Side-chain swaps in a minibinder against transthyretin-like protein 46

The site on transthyretin-like protein 46, from Trichinellida, posed a mixed chemical problem. Its strands and loops placed tryptophans and aliphatic side chains among charged residues and backbone polar groups, and a helical binder had to cover the greasy parts without leaving the polar ones short of partners.

Target sequence: MLLHFTGVLFFIFSTTVHCDLQRVIVKGKLMCGDKPAANIALKLVDIDIGSDDVLDKKTTDKEGNFIVDGKTSEMTNIDPILKIYHDCVDYLPCQRRWKIKIPKQYINHEGSKNLKIMDLGTWNLEAHLKEDINCF

Starting binder sequence: QHIDMFQFFAKKFKELGTSPDEQLLFLQVFAEFQDQQDKKGQGGEPTEEELEELYEEFMKMFEKRLRELQ

This is the structural model for those sequences.
Amino acid sequence: MLLHFTGVLFFIFSTTVHCDLQRVIVKGKLMCGDKPAANIALKLVDIDIGSDDVLDKKTTDKEGNFIVDGKTSEMTNIDPILKIYHDCVDYLPCQRRWKIKIPKQYINHEGSKNLKIMDLGTWNLEAHLKEDINCF
Amino acid sequence: QHIDMFQFFAKKFKELGTSPDEQLLFLQVFAEFQDQQDKKGQGGEPTEEELEELYEEFMKMFEKRLRELQ
Repeated sequence: MLLHFTGVLFFIFSTTVHCDLQRVIVKGKLMCGDKPAANIALKLVDIDIGSDDVLDKKTTDKEGNFIVDGKTSEMTNIDPILKIYHDCVDYLPCQRRWKIKIPKQYINHEGSKNLKIMDLGTWNLEAHLKEDINCF
Repeated sequence: QHIDMFQFFAKKFKELGTSPDEQLLFLQVFAEFQDQQDKKGQGGEPTEEELEELYEEFMKMFEKRLRELQ
């Protein structure tokens, strides 16, 4: 009497954890009153538990134009925020920080057919809304 | 043609001759509005008529937030 194998069908439930390449592109032009806001620092960040990841860093050019273009690989959708650091308003020695949440529709995922760019247009930094102020 | 909601809203909003404060608030409120629309479900691309209705909803949210800051 020969040995017979009881075949155990092993369903390896492969829970492949797949990171998704995510790219965010934001452009615009910053003004300080009637003048271009040149050399304004911008950071595109992903807000994570624990620490923020910097995806791109730029400054505005002589005409106040900028393009930030950052990408990262994460398992879940990123939470992109554009931070703008400026001292356009007339006071010493303080720097204001604008935080602009980037809508999820502007996150370009791997395999996306059409690259989405968020064009803010032209914005004036002379706003006096309650924002973070960092005085030296 | 697909009409970008942000570009549609920004065009209509800037035609009102808004202040820098209102423009900054627009950016902040738009992100929150978009998140709310995403939670309600993502249908297909909105028509221009649907974008007009969404803009009216957005402006109500914007005006409420503006009053809270004043």

Every structure and every effect on binding described here was a model's prediction, presumably a reasonable guess but never a measurement. The binder had 70 residues, and all residues numbered 98 or higher belong to the target. Each variant was made from the best design so far, called the parent sequence, and compared with it.

Variant 1. The swaps were A10K, P20L and P46V. Of the old residues, only P20, on helix 2, touched the target steadily, at N124. The variant was expected to be a stronger binder and became the parent sequence. K10, on helix 1, hydrogen-bonded to the backbone of D119 and L120, and L20 covered A127 as well as N124. Binder Q28 also gained a hydrogen bond to D132. Both polar and nonpolar gains may have helped.

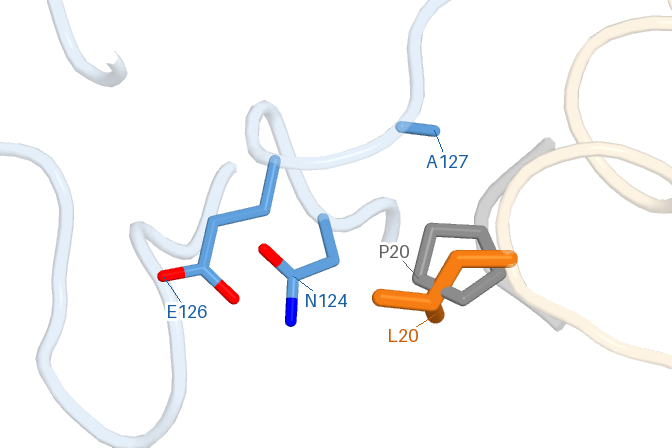
P20L near target N124, E126 and A127, with the old side chain gray, the new one orange and target residues blue. Throughout, dashed lines are the polar contacts of just the one model drawn; the text counts only contacts that most of the models share.

Variant 2. F6L, F30I and D35E replaced a helix 1 ring lying against target Y106, M118 and L120, a helix 2 ring on P103, and an acid paired with K101. A weaker binder was expected. The complex could not be modelled with confidence, so lost aromatic packing was only a possible cause.

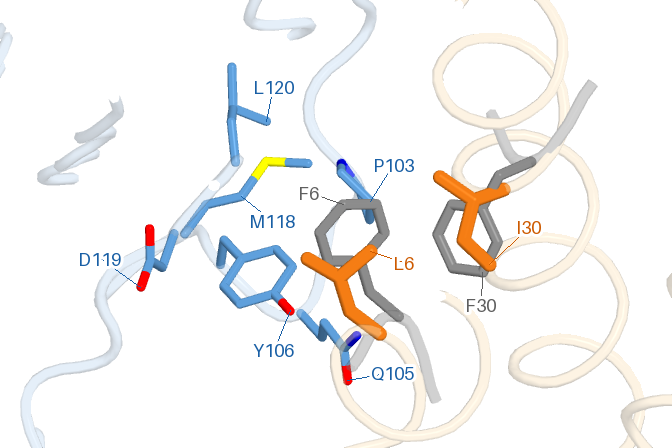
F6L and F30I with target P103, Q105, Y106 and M118 to L120.

Variant 3. Q7E came with the reversions K10A and L20P. Q7 and K10 had hydrogen-bonded to the target backbone around D119, and L20 had rested on N124 and A127. This combination was expected to be a weaker binder. P20 still met N124, E126 and A127, but E7 and A10 made no lasting contact, which pointed to the missing backbone bonds. Glutamate, unlike glutamine, cannot normally donate a hydrogen bond to a carbonyl.

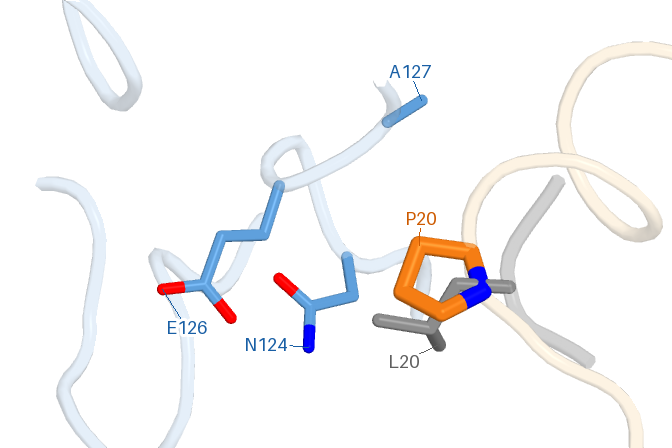
L20P beside target N124, E126 and A127.

Variant 4. L24F, F30I and D35Q all fell on helix 2, where L24 had sat among target W98, A127, H128 and L129, F30 on P103, and D35 against K101. The expectation was a weaker binder. F24 no longer reached H128, I30 left P103, and Q35 touched K101 without a salt bridge. Any of these losses could have mattered.

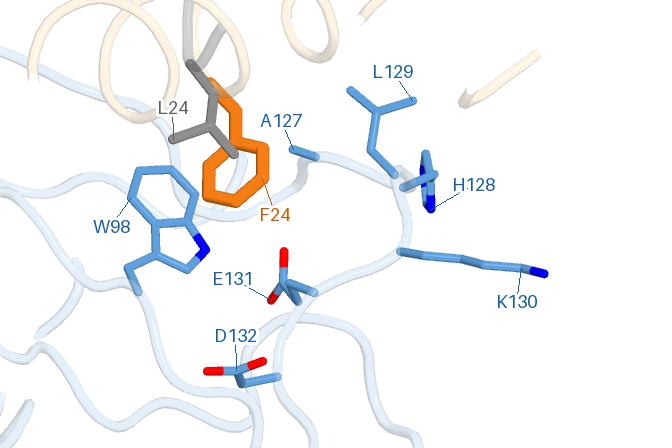
L24F with target W98 and A127 to D132.

Variant 5. F13I, K14R and E32D were made together. Only K14, on helix 1, had held a steady contact, with target W123. Expected to be a stronger binder, this variant became the parent sequence. R14 stayed on W123 and hydrogen-bonded to the T122 backbone, while I13 and D32 had no steady partners. Arginine can lie against a ring while donating hydrogen bonds, a plausible explanation, although the swap was not isolated.

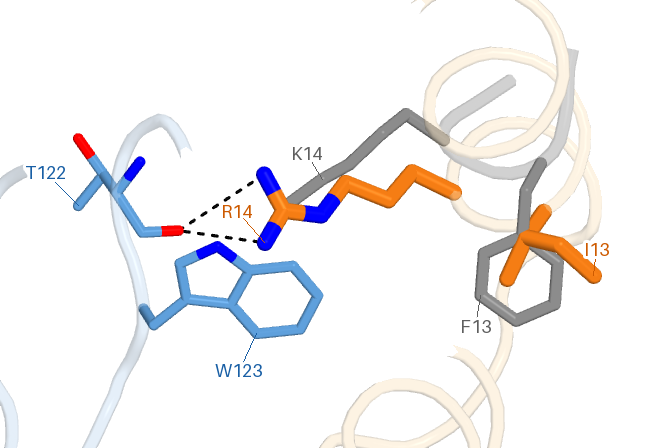
K14R and F13I with target T122 and W123.

Variant 6. The single swap Q28H replaced a helix 2 glutamine that by now only grazed target L129. The result was expected to be a stronger binder and was carried forward. H28 hydrogen-bonded to the K99 backbone, and binder L69, on helix 3, settled against L129. In this background, the less flexible imidazole may have presented a polar group to the strand more steadily.

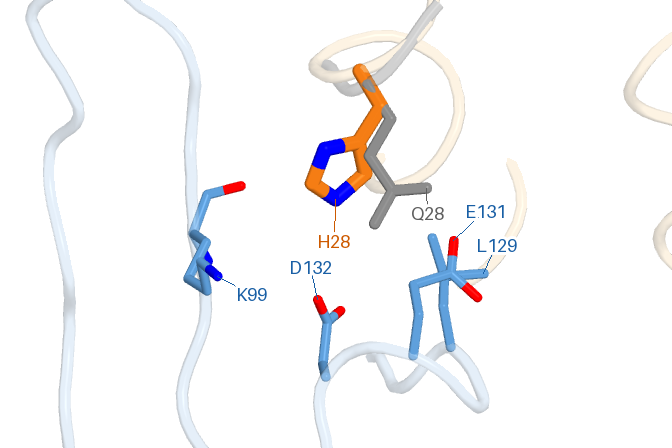
Q28H near target K99, L129, E131 and D132.

Variant 7. Q23M and L24F changed a helix 2 glutamine that brushed target W123 and the leucine seated between W98 and the A127 to L129 loop. The pair was expected to give a weaker binder. M23 packed against W123 and F24 kept the leucine's partners, but binder K10 and R14 both came off W123, and R14 lost its T122 bond. Methionine may have displaced them, or the bulkier F24 may have shifted the fit.

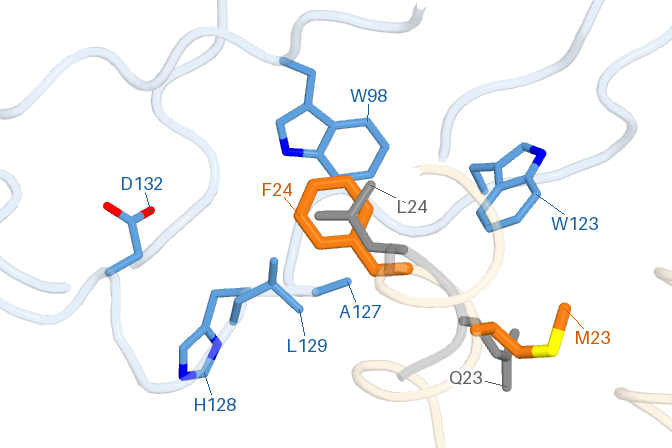
L24F and Q23M with target W98, W123 and A127 to L129.

Variant 8. L27G, F30L and G44L altered the helix 2 leucine covering target I100 and W123, the ring on P103, and a loop glycine with no partner. A weaker binder was the expected result. G27 scarcely reached W123 and L30 lost P103, although L44 found Q105 and Y106. The new loop contacts apparently could not repay the lost central packing, and glycine may also have loosened the helix.

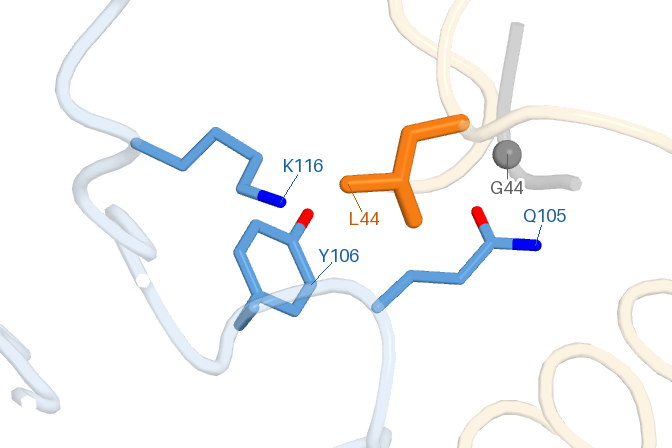
G44L near target Q105, Y106 and K116.

Variant 9. L24Y, H28K and Q34Y replaced residues touching, respectively, target W98 and its neighboring loop, the K99 backbone, and P103. Expected binding was about the same, so the parent sequence stayed. Y24 added a hydrogen bond to D132, K28 kept the K99 bond and formed salt bridges with E131 and D132, and Y34 reached Q105. The cost of stripping water from these polar groups may have cancelled the gains.

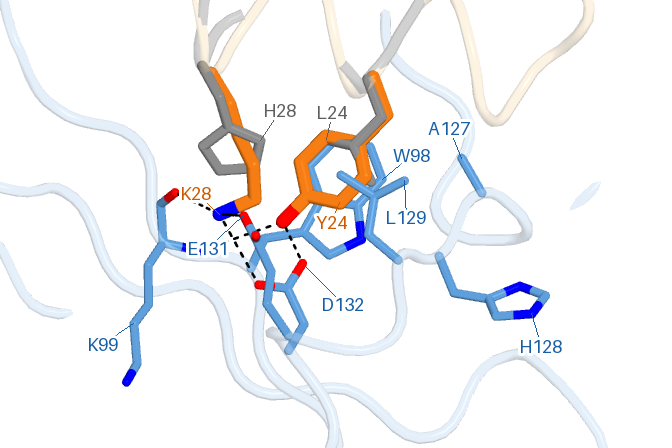
L24Y and H28K with target W98, K99, L129, E131 and D132.

Variant 10. D21V was paired with Q23M. D21, early in helix 2, had touched target H128 and hydrogen-bonded to its backbone, while Q23 had skimmed W123. This variant was expected to be a far weaker binder. V21 made only glancing contact with the loop, and as M23 met W123, binder R14 again left it. The drop exceeded that of variant 7, which shared Q23M, suggesting that the aspartate's backbone bond was an important anchor.

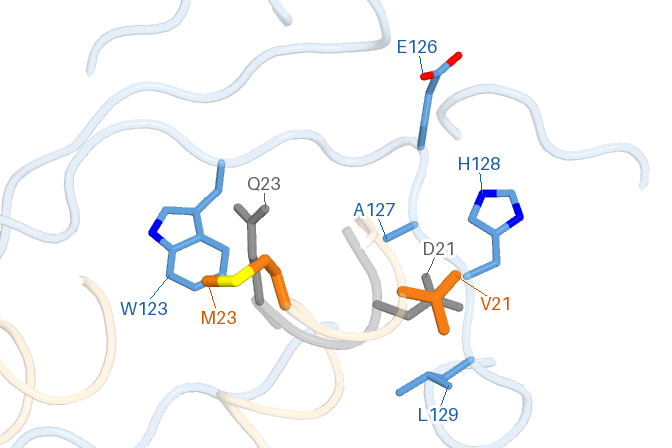
D21V and Q23M with target W123 and E126 to L129.

Variant 11. E49A removed a helix 3 charge that had no steady target partner. The variant was expected to be neither a stronger nor a weaker binder and was not kept. A49 likewise stayed clear of the interface, which probably explained the indifference.

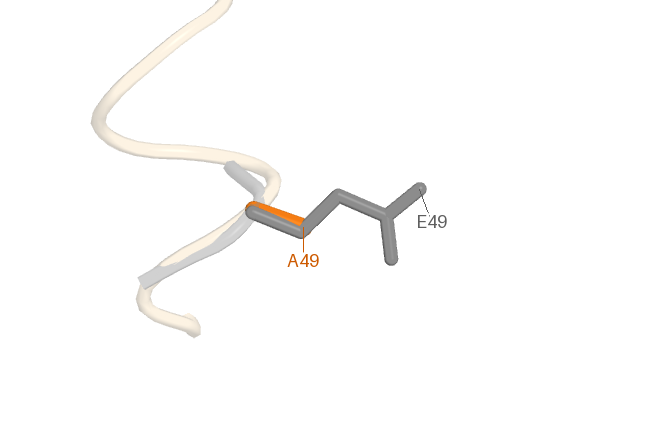
E49A, with no target residue close enough to be drawn.

Variant 12. F30Y added a hydroxyl to the ring resting on target P103. Little change in binding was expected, and the parent sequence stood. Y30 kept P103 and hydrogen-bonded to Q105, a bond perhaps worth no more than those to water that it replaced.

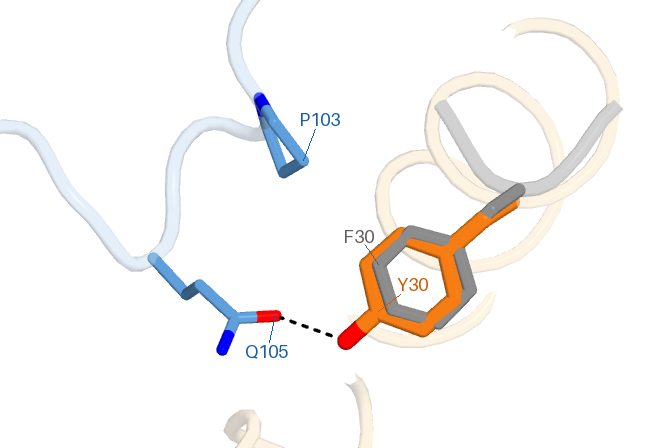
F30Y beside target P103 and Q105.

Variant 13. S19T and G44K in loops, with K39A on helix 2, changed residues that lacked steady target contacts. An equally strong binder was expected, and none of the swaps was retained. The new side chains also found no partners. Gains elsewhere along P103 to Q105 may have offset losses at Y106 and W123.

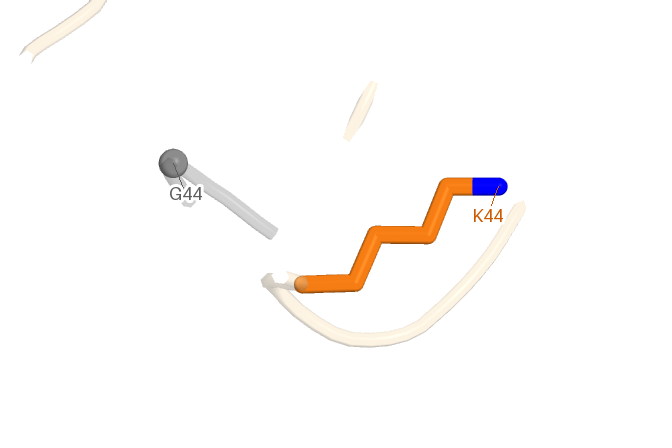
G44K, with the old binder laid onto the new pose and no target residue close enough to be drawn.

Variant 14. F6A, L20V and L69M changed residues packed against target M118 and L120, against N124 and A127, and against L129, respectively. A far weaker binder was expected. No reliable placement on the target emerged. Variant 2, similarly uncertain, had also lost F6, so this ring probably helped to seat helix 1, although neither variant tested it alone.

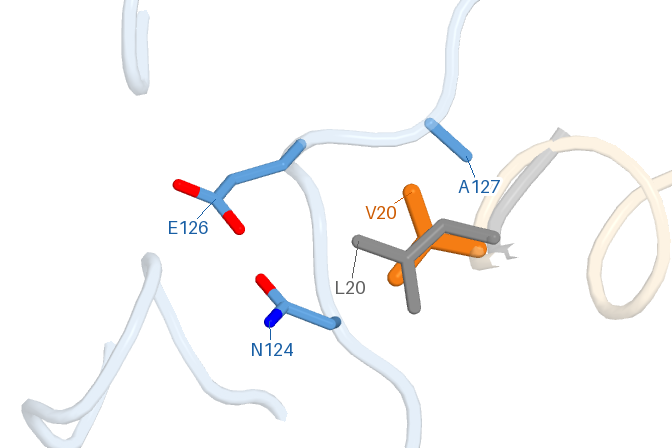
L20V near target N124, E126 and A127.

Variant 15. V29L and Q34H lay on helix 2, where V29 had no steady partner and Q34 touched target P103. The variant was expected to be a stronger binder and took over as the parent sequence. H34 kept P103 and added packing and a hydrogen bond with Q105. Binder F26 also met W123, and H28 met I100 and L129. Histidine may have suited this partly polar patch, or L29, itself out of contact, may have adjusted the helix.

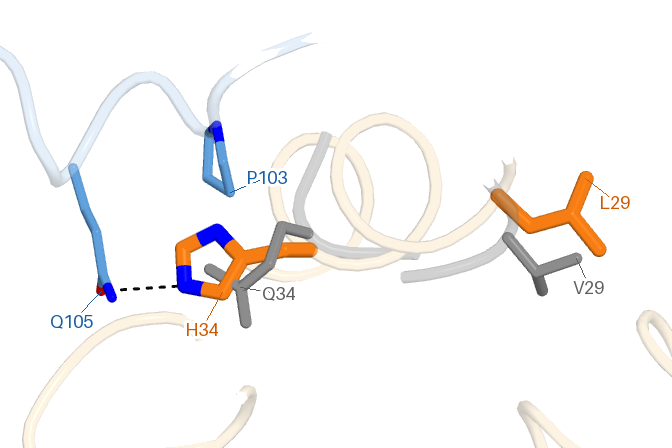
Q34H and V29L with target P103 and Q105.

Variant 16. H28Q was combined with E49A and E63R, two helix 3 swaps away from the interface. H28 had hydrogen-bonded to the target's K99 backbone and D132 and leaned on I100 and L129. Binding was expected to be about unchanged, and the parent sequence remained. Q28 only brushed K99 and L129, and A49 and R63 made no steady contact. The contacts did not explain this tolerance, which tempered the lesson of variant 6.

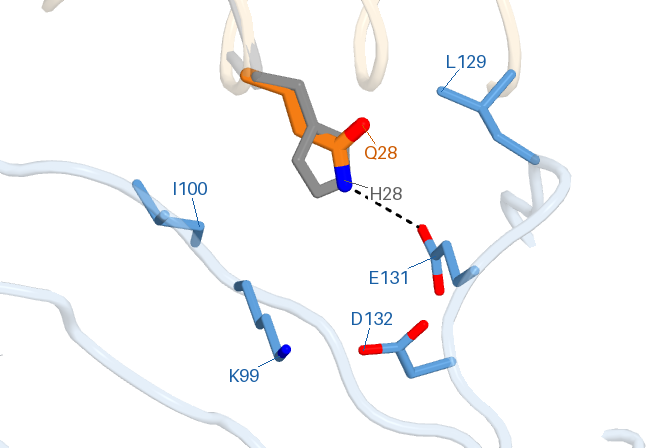
H28Q with target K99, I100, L129, E131 and D132.

Variant 17. H2P, in the opening loop, and K39A replaced residues without steady target contacts. This was expected to be a comparable binder and was not adopted. Neither new residue engaged the target, consistent with both positions lying outside the interface.

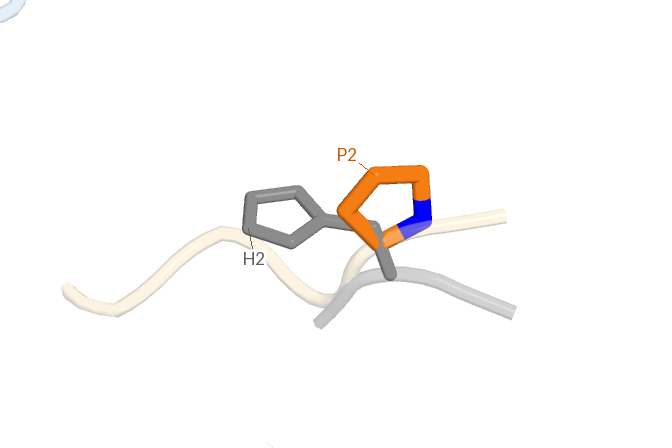
H2P, with no target residue close enough to be drawn.

The best design was variant 15, which carried A10K, F13I, K14R, P20L, Q28H, V29L, E32D, Q34H and P46V. It was expected to be a far stronger binder than the starting design, and its interface was predicted with confidence.

Final binder sequence: QHIDMFQFFKKKIRELGTSLDEQLLFLHLFADFHDQQDKKGQGGEVTEEELEELYEEFMKMFEKRLRELQ

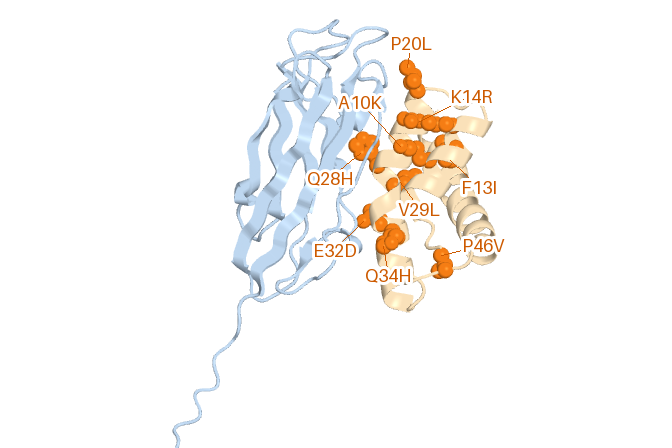
The final complex, with the target pale blue, the binder pale orange and side chains that differ from the start as orange spheres.

The predictions favored a nonpolar center, with binder F6 on target M118 and L120, L20 on N124 and A127, L24 between W98 and L129, L27 on I100 and W123, and an aromatic ring at position 30 on P103. Around it, they favored side chains that hydrogen-bonded to the target backbone: Q7, K10 and R14 along D119 to T122, D21 at H128 and, less decisively, H28 at K99. Binder H34 met Q105, while D32 and D35 paired with K101 and K104.

They disfavored variants that shrank F6, L27 or F30, removed the backbone bonds at positions 7, 10 or 21, or introduced M23 or F24, although all of these changes came in combinations. Extra polar contacts at the rim did not reliably improve predicted binding, and variants confined to positions outside the interface left it about the same.